# Designing a minibinder against a Methylobacterium DUF6883 domain-containing protein

Target sequence: MLPYISWPAGFDIAPLKVTGYLLNVQGRSPGKAQWWIGQGFSVSNPDELIDALFGHTSAMNFQGISIPQPYWGHALIFEGPIRTPNGPTPFVRTVWQVDYGTPMGMAGIAKMVTAHRI

Starting binder: GLSPKFLSTVGEYVYKINQAEDKKAFKLGKELAKYANKEIDKHRKDFSPKDYKELKKVLKKIQKLAKSGDKKVKEASKDLKSLILQIIEDAKN

Predicted starting complex, target first:
């Protein structure tokens, strides 16, 4: 199914999703945070993970679009290798959501939801 | 827990809150907080303690902002959607 959805105008990452979630072993998903830290990422230099996540949004990694429910917009799904400070490039899945009701004439901004190994 | 009905209802509230003028947005924000609190408590066992805690925290923020007439209720309602999406995606791992 090919919905009439244009490529987003950009990608965005809320800093707290990195420092408070993906790299926070005291957060909602400690195992996920432990894995990202194990790849060499650190809360003391969150830009390394932020930059790696932006680099992951390449067309080569693009897998498709998910439209989960009415009023929820759509999600762009990427899967592929991600750069890490330790050197290996493990496969991860990143999910980026374009909110429902993006103003007419704008492509919208895809905001990171989650990132996890696969 | 996060049934299709719950998701579509929350999604509709958040959309309408963000499209509405302030007075209506505050009313809808109070309704959303009441509805979602009730549904989350009804299905308490479906949520991890950490997910439940974070959901209740965001819903309390929405309720407070809506009752005080604070325009930030619109942003807080979007935070609820973001958290729910994150919970859904974490469960697929």

The site has a basic patch, where target Lys17, Arg28 and Lys32 lie near Tyr21, and an aromatic patch of target Tyr71, Trp72 and Tyr100. Binder helix 1 meets the aromatic patch, helix 3 approaches target Arg28, and helix 4 spans both patches, crossing strands bearing target Val95, Val113 and Thr114.

All structures and binding effects here are computed, not measured. Each trial mutates the parent, the best binder so far.

## Trial 1

What do Val10Phe, Lys50Glu and Gln86Tyr do?

Prediction: The variant scores below the parent. Phe10 gains packing against target Trp72, but Glu50 leaves the interface, and Tyr86 loses glutamine's hydrogen bonds to target Arg28 and the Val113 backbone. These polar losses may outweigh the added packing.

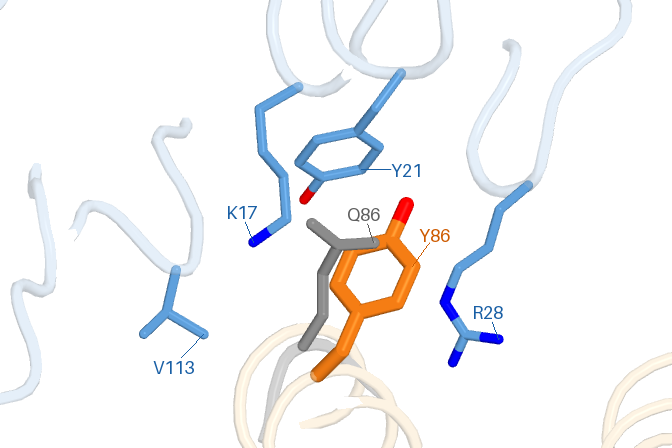
Gln86Tyr (old side chain gray, new orange) beside target Lys17, Tyr21, Arg28 and Val113 (blue). In every panel, a dashed line is a polar contact in that particular model; the text follows the consensus of the predictions, so the two can differ.

## Trial 2

How do Asp51Tyr, Leu83Trp and Asp90Tyr fare?

Prediction: The calculation strongly disfavors them and cannot place the binder reliably. All three original residues touch target Arg28, so lost aspartate salt bridges and aromatic crowding are plausible causes.

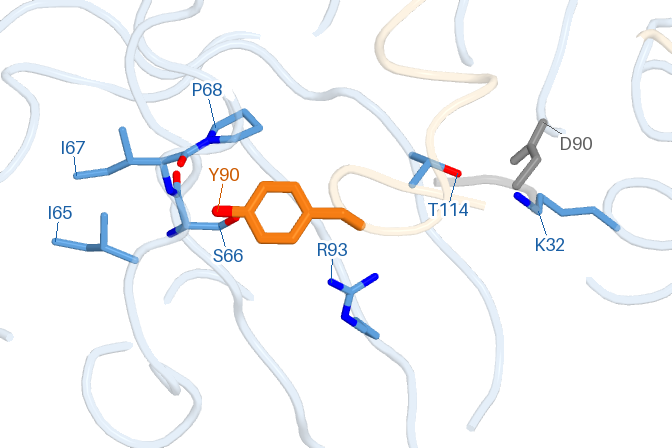
Asp90Tyr, overlaid on the parent's pose, near target Lys32, Arg93 and Thr114.

## Trial 3

What follows from Leu7Glu, Glu12Arg and Gln86Asn?

Prediction: Predicted affinity is lower. Arg12 still touches target Tyr71, and Asn86 stays well hydrogen-bonded. Glu7 loses the backbone hydrogen bond to target Trp72, whose ring may prefer a nonpolar neighbor.

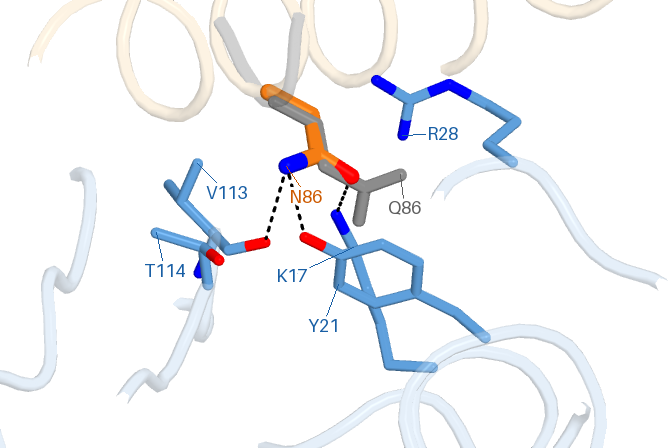
Gln86Asn with target Lys17, Tyr21, Arg28 and Val113.

## Trial 4

What about Pro4Gly, Leu7Ile and Asp90Ala?

Prediction: The design scores far below the parent, and its binding geometry is uncertain. Alanine cannot replace Asp90's salt bridges to target Arg28 and Lys32, though the other mutations might also unsettle helix 1.

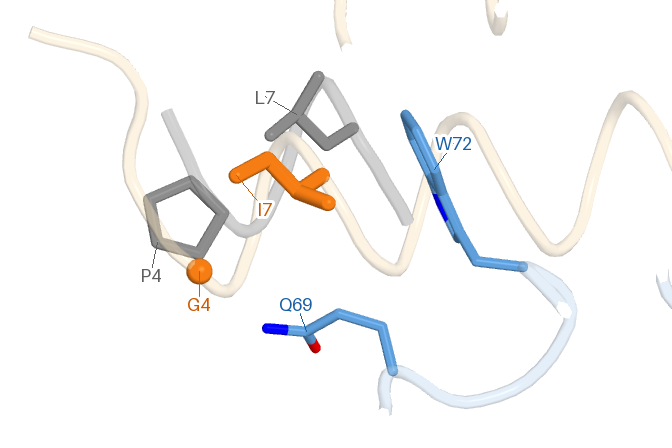
Leu7Ile and Pro4Gly near target Gln69 and Trp72.

## Trial 5

How do Tyr15Trp and Asn93Lys compare with the parent?

Prediction: They are predicted to be about neutral and are not kept. Trp15 preserves aromatic packing against target Tyr71 and Tyr100. Terminal Lys93 loses a hydrogen bond to target His116 and nears positive target Lys32, with little net effect.

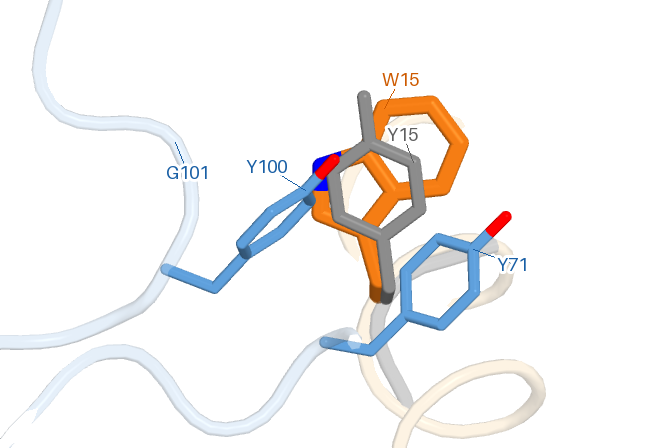
Tyr15Trp beside target Tyr71 and Tyr100.

## Trial 6

What happens with Leu7Phe and Asn93Gln?

Prediction: The modelled interface improves, and this becomes the parent. Phe7 retains leucine's contacts with target Gln69 and Trp72, while Gln93 touches target His116 without the former hydrogen bond. An aromatic ring may fit target Trp72 better, but neither mutation is tested alone.

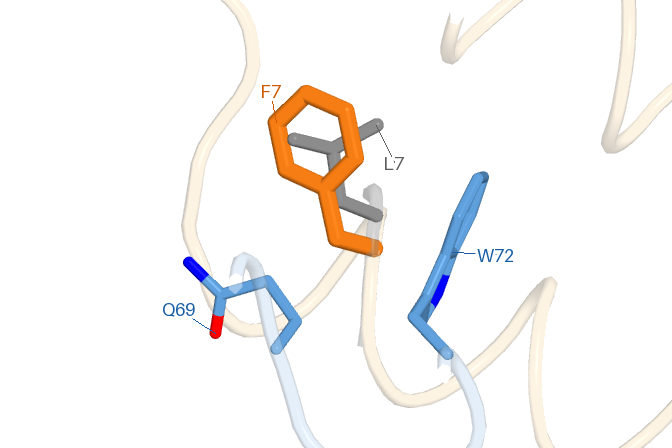
Leu7Phe beside target Gln69 and Trp72.

## Trial 7

What do Asp51Tyr and Leu85His do?

Prediction: The modelled interface deteriorates sharply. Tyr51 replaces a salt bridge to target Arg28 with packing. His85 hydrogen-bonds to target Gln97 but leaves Trp72, and its polar ring may suit target Val113 poorly.

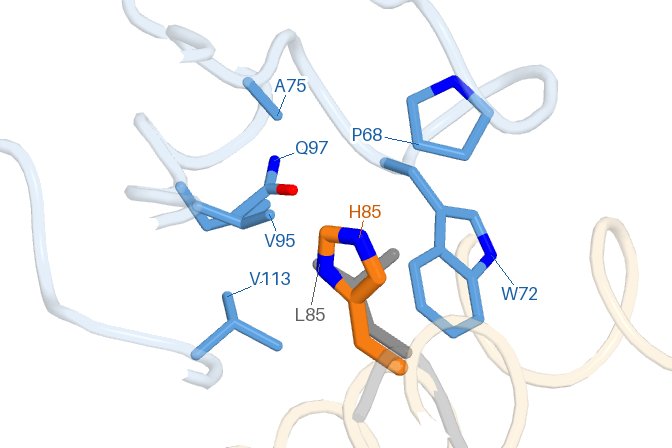
Leu85His among target Trp72, Gln97 and Val113.

## Trial 8

How do Glu12Asp and Gln93Asn fare?

Prediction: Predicted affinity is much lower. Asp12 still touches target Tyr71, and Asn93 regains its hydrogen bond to target His116. Some packing on target Arg28 and Pro30 disappears, but the contacts hardly explain so large a drop.

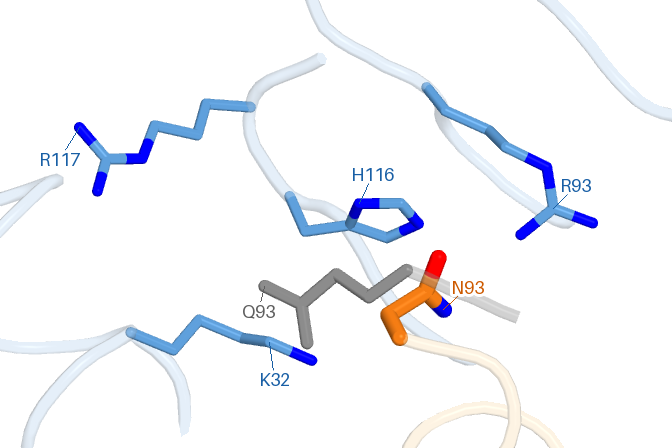
Gln93Asn near target Lys32 and His116.

## Trial 9

What follows from Glu12Lys and Gln86Glu?

Prediction: The variant scores about level with the parent, which stays. Lys12 still lies against target Tyr71. Glu86 exchanges glutamine's hydrogen bonds for salt bridges to target Lys17 and Arg28, possibly an even trade.

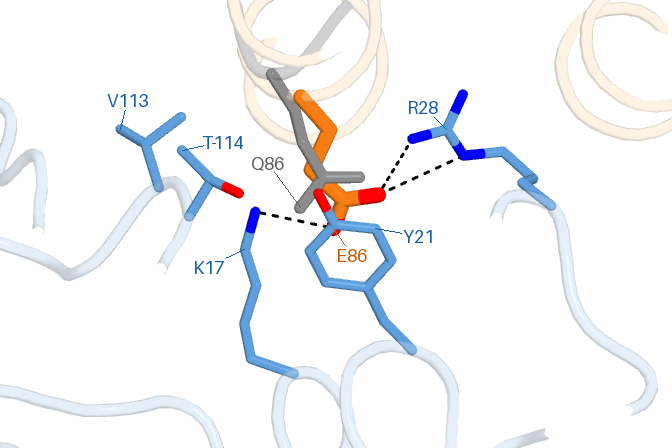
Gln86Glu with target Lys17, Tyr21 and Arg28.

## Trial 10

What about Tyr15Phe and Glu54Asp?

Prediction: The pair is predicted to be strongly deleterious. Phe15 keeps tyrosine's packing partners. Asp54 forms a salt bridge with target Arg28, while binder Gln86 loses hold of that arginine. The shorter acid may disturb this network, though the missing hydroxyl could also matter.

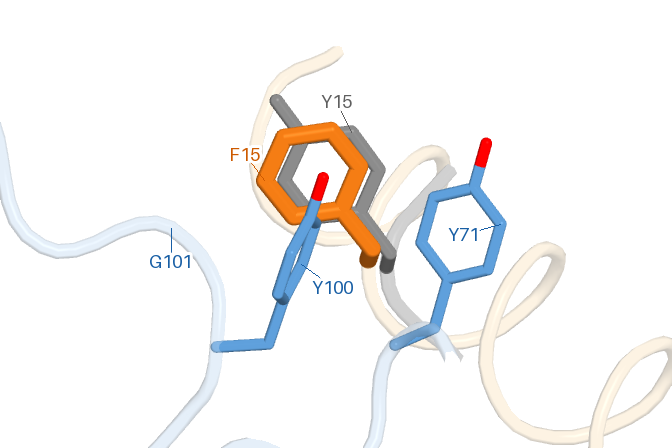
Tyr15Phe beside target Tyr71 and Tyr100.

## Trial 11

What happens with Glu12Leu, Lys50Asp and Asp51Trp?

Prediction: The calculation disfavors them. Leu12 retains contact with target Tyr71, while Asp50 loses target Pro30. Trp51 rests against target Tyr21 and Arg28, but the arginine's salt bridges to binder positions 51 and 90 vanish. A new one from binder Glu54 apparently does not compensate.

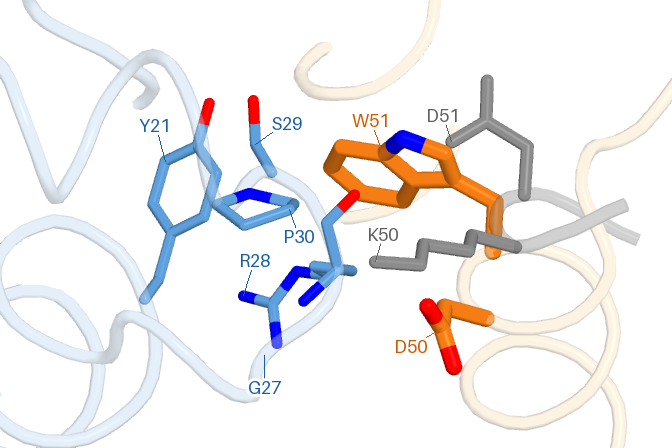
Lys50Asp and Asp51Trp near target Tyr21, Arg28 and Pro30.

## Trial 12

How do Lys50Arg and Ser82Phe compare with the parent?

Prediction: They score below it. Arg50 reaches the backbone of target Gln26. Phe82 trades a hydrogen bond to target Lys17 for packing, and its bulk may explain why binder Leu85 leaves target Val113.

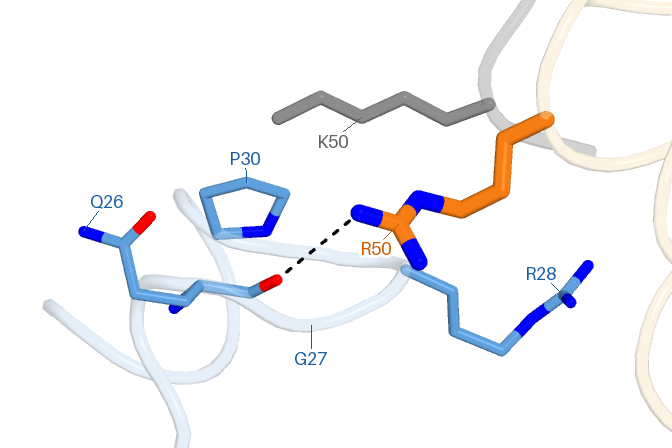
Lys50Arg beside target Gln26, Gly27 and Arg28.

## Trial 13

What do Asp22Pro, Gln86Glu and Glu89Trp do?

Prediction: Predicted affinity is higher, and all three carry forward. Trp89 gives up a salt bridge to target Arg93 and covers target Ile77, Val95 and Thr114. Glu86 pairs with target Lys17 and Arg28, while Pro22 makes no lasting target contact. Since Glu86 belongs to a neutral pair in trial 9, burying nonpolar strand surface is the likeliest explanation, though it is not isolated.

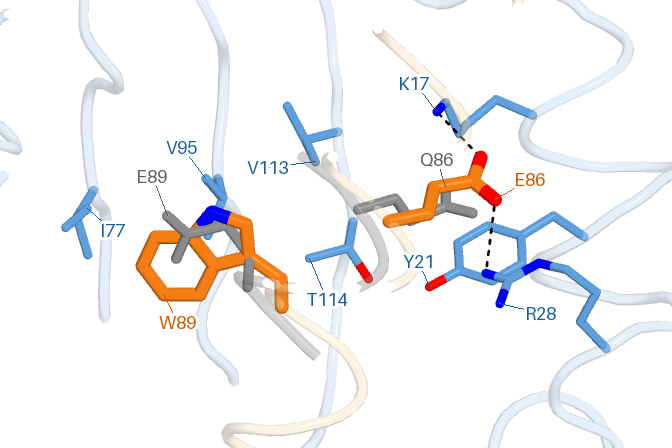
Glu89Trp and Gln86Glu with target Lys17, Arg28, Ile77 and Val95.

## Trial 14

How do Val10Ala, Tyr15Arg and Lys50Glu fare?

Prediction: The modelled interface deteriorates greatly. Ala10 no longer reaches target Trp72, Arg15 puts a charge against target Tyr71 and Tyr100, and Glu50 loses the hydrogen bond to target Gly27's backbone. Thinner nonpolar cover of the aromatic patch may contribute.

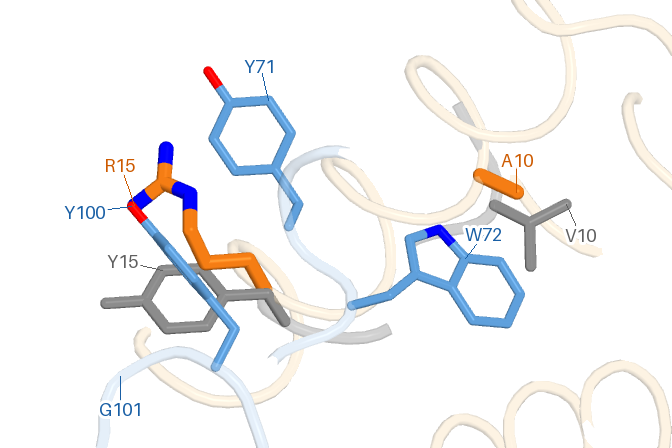
Tyr15Arg and Val10Ala near target Tyr71, Trp72 and Tyr100.

## Trial 15

What follows from Ser8Thr, Glu86Gln and Trp89Glu?

Prediction: The combination is predicted to be deleterious. Thr8 adds packing on target Tyr71, and Gln86 returns from salt bridges to hydrogen bonds. Glu89 regains target Arg93 but loses Ile77 and Thr114. With binder Pro22 still present, this points to the Glu86 and Trp89 pair as the source of trial 13's gain.

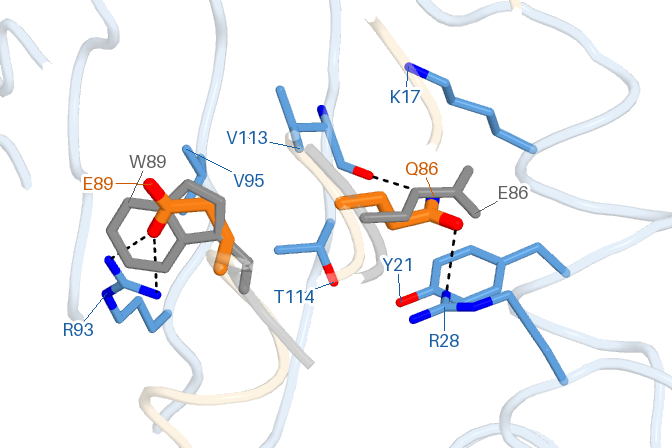
Trp89Glu and Glu86Gln with target Arg28, Arg93, Val95 and Val113.

## Trial 16

What about Lys81His, Leu83Asp and Ile84Met?

Prediction: The variant scores far below the parent. His81 hydrogen-bonds to target Tyr100 instead of the Tyr71 backbone. Asp83 loses target Arg28 despite their opposite charges, and Met84 loses target Trp72, suggesting that helix 4 relies on the original side chains' fit.

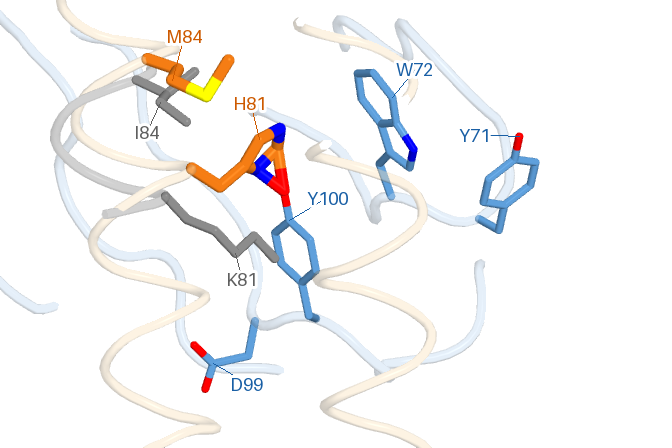
Lys81His and Ile84Met near target Tyr71, Trp72 and Tyr100.

## Trial 17

What happens with Glu12Asp and Lys50Pro?

Prediction: Predicted affinity is lower. Pro50 loses the hydrogen bond to target Gly27's backbone and may strain helix 3. Asp12 still touches target Tyr71, but binder Tyr15 no longer does.

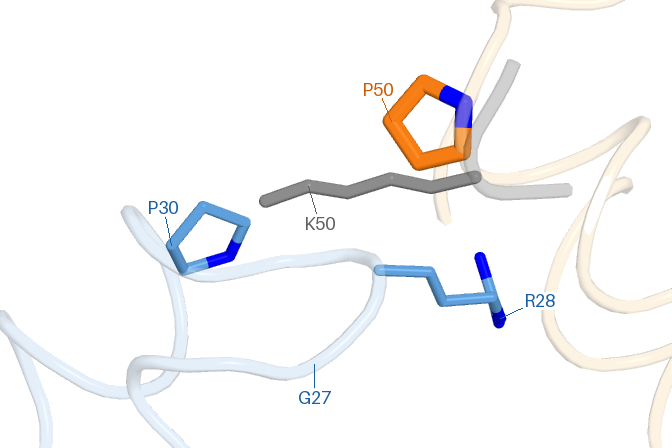
Lys50Pro beside target Gly27, Arg28 and Pro30.

## What the target wants

The best design comes from trial 13. It carries Leu7Phe, Asp22Pro, Gln86Glu, Glu89Trp and Asn93Gln, and scores far above the start with a confidently modelled interface.

Final binder: GLSPKFFSTVGEYVYKINQAEPKKAFKLGKELAKYANKEIDKHRKDFSPKDYKELKKVLKKIQKLAKSGDKKVKEASKDLKSLILEIIWDAKQ

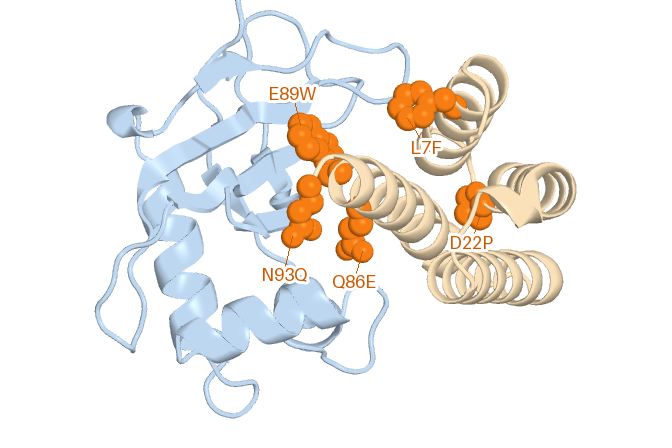
The final complex, with target pale blue, binder pale orange and mutated side chains as orange spheres.

The predictions favor acidic binder residues facing the basic patch: Asp51, Glu86 and Asp90 all pair with target Arg28, while small, polar binder Ser82 hydrogen-bonds to target Lys17. Over the strands they favor nonpolar side chains, with Leu85 and a large aromatic at binder position 89. At the aromatic patch they favor packing from binder Phe7, Val10, Tyr15 and Ile84, with Lys81 bonding to the target backbone.

The calculation disfavors variants that remove the acids at binder positions 51 or 90, add bulk at 82, put polar residues at 7, 83 or 85, shorten Glu12 or Glu54, or replace Lys50. Because mutations come in groups, each of these preferences is an inference.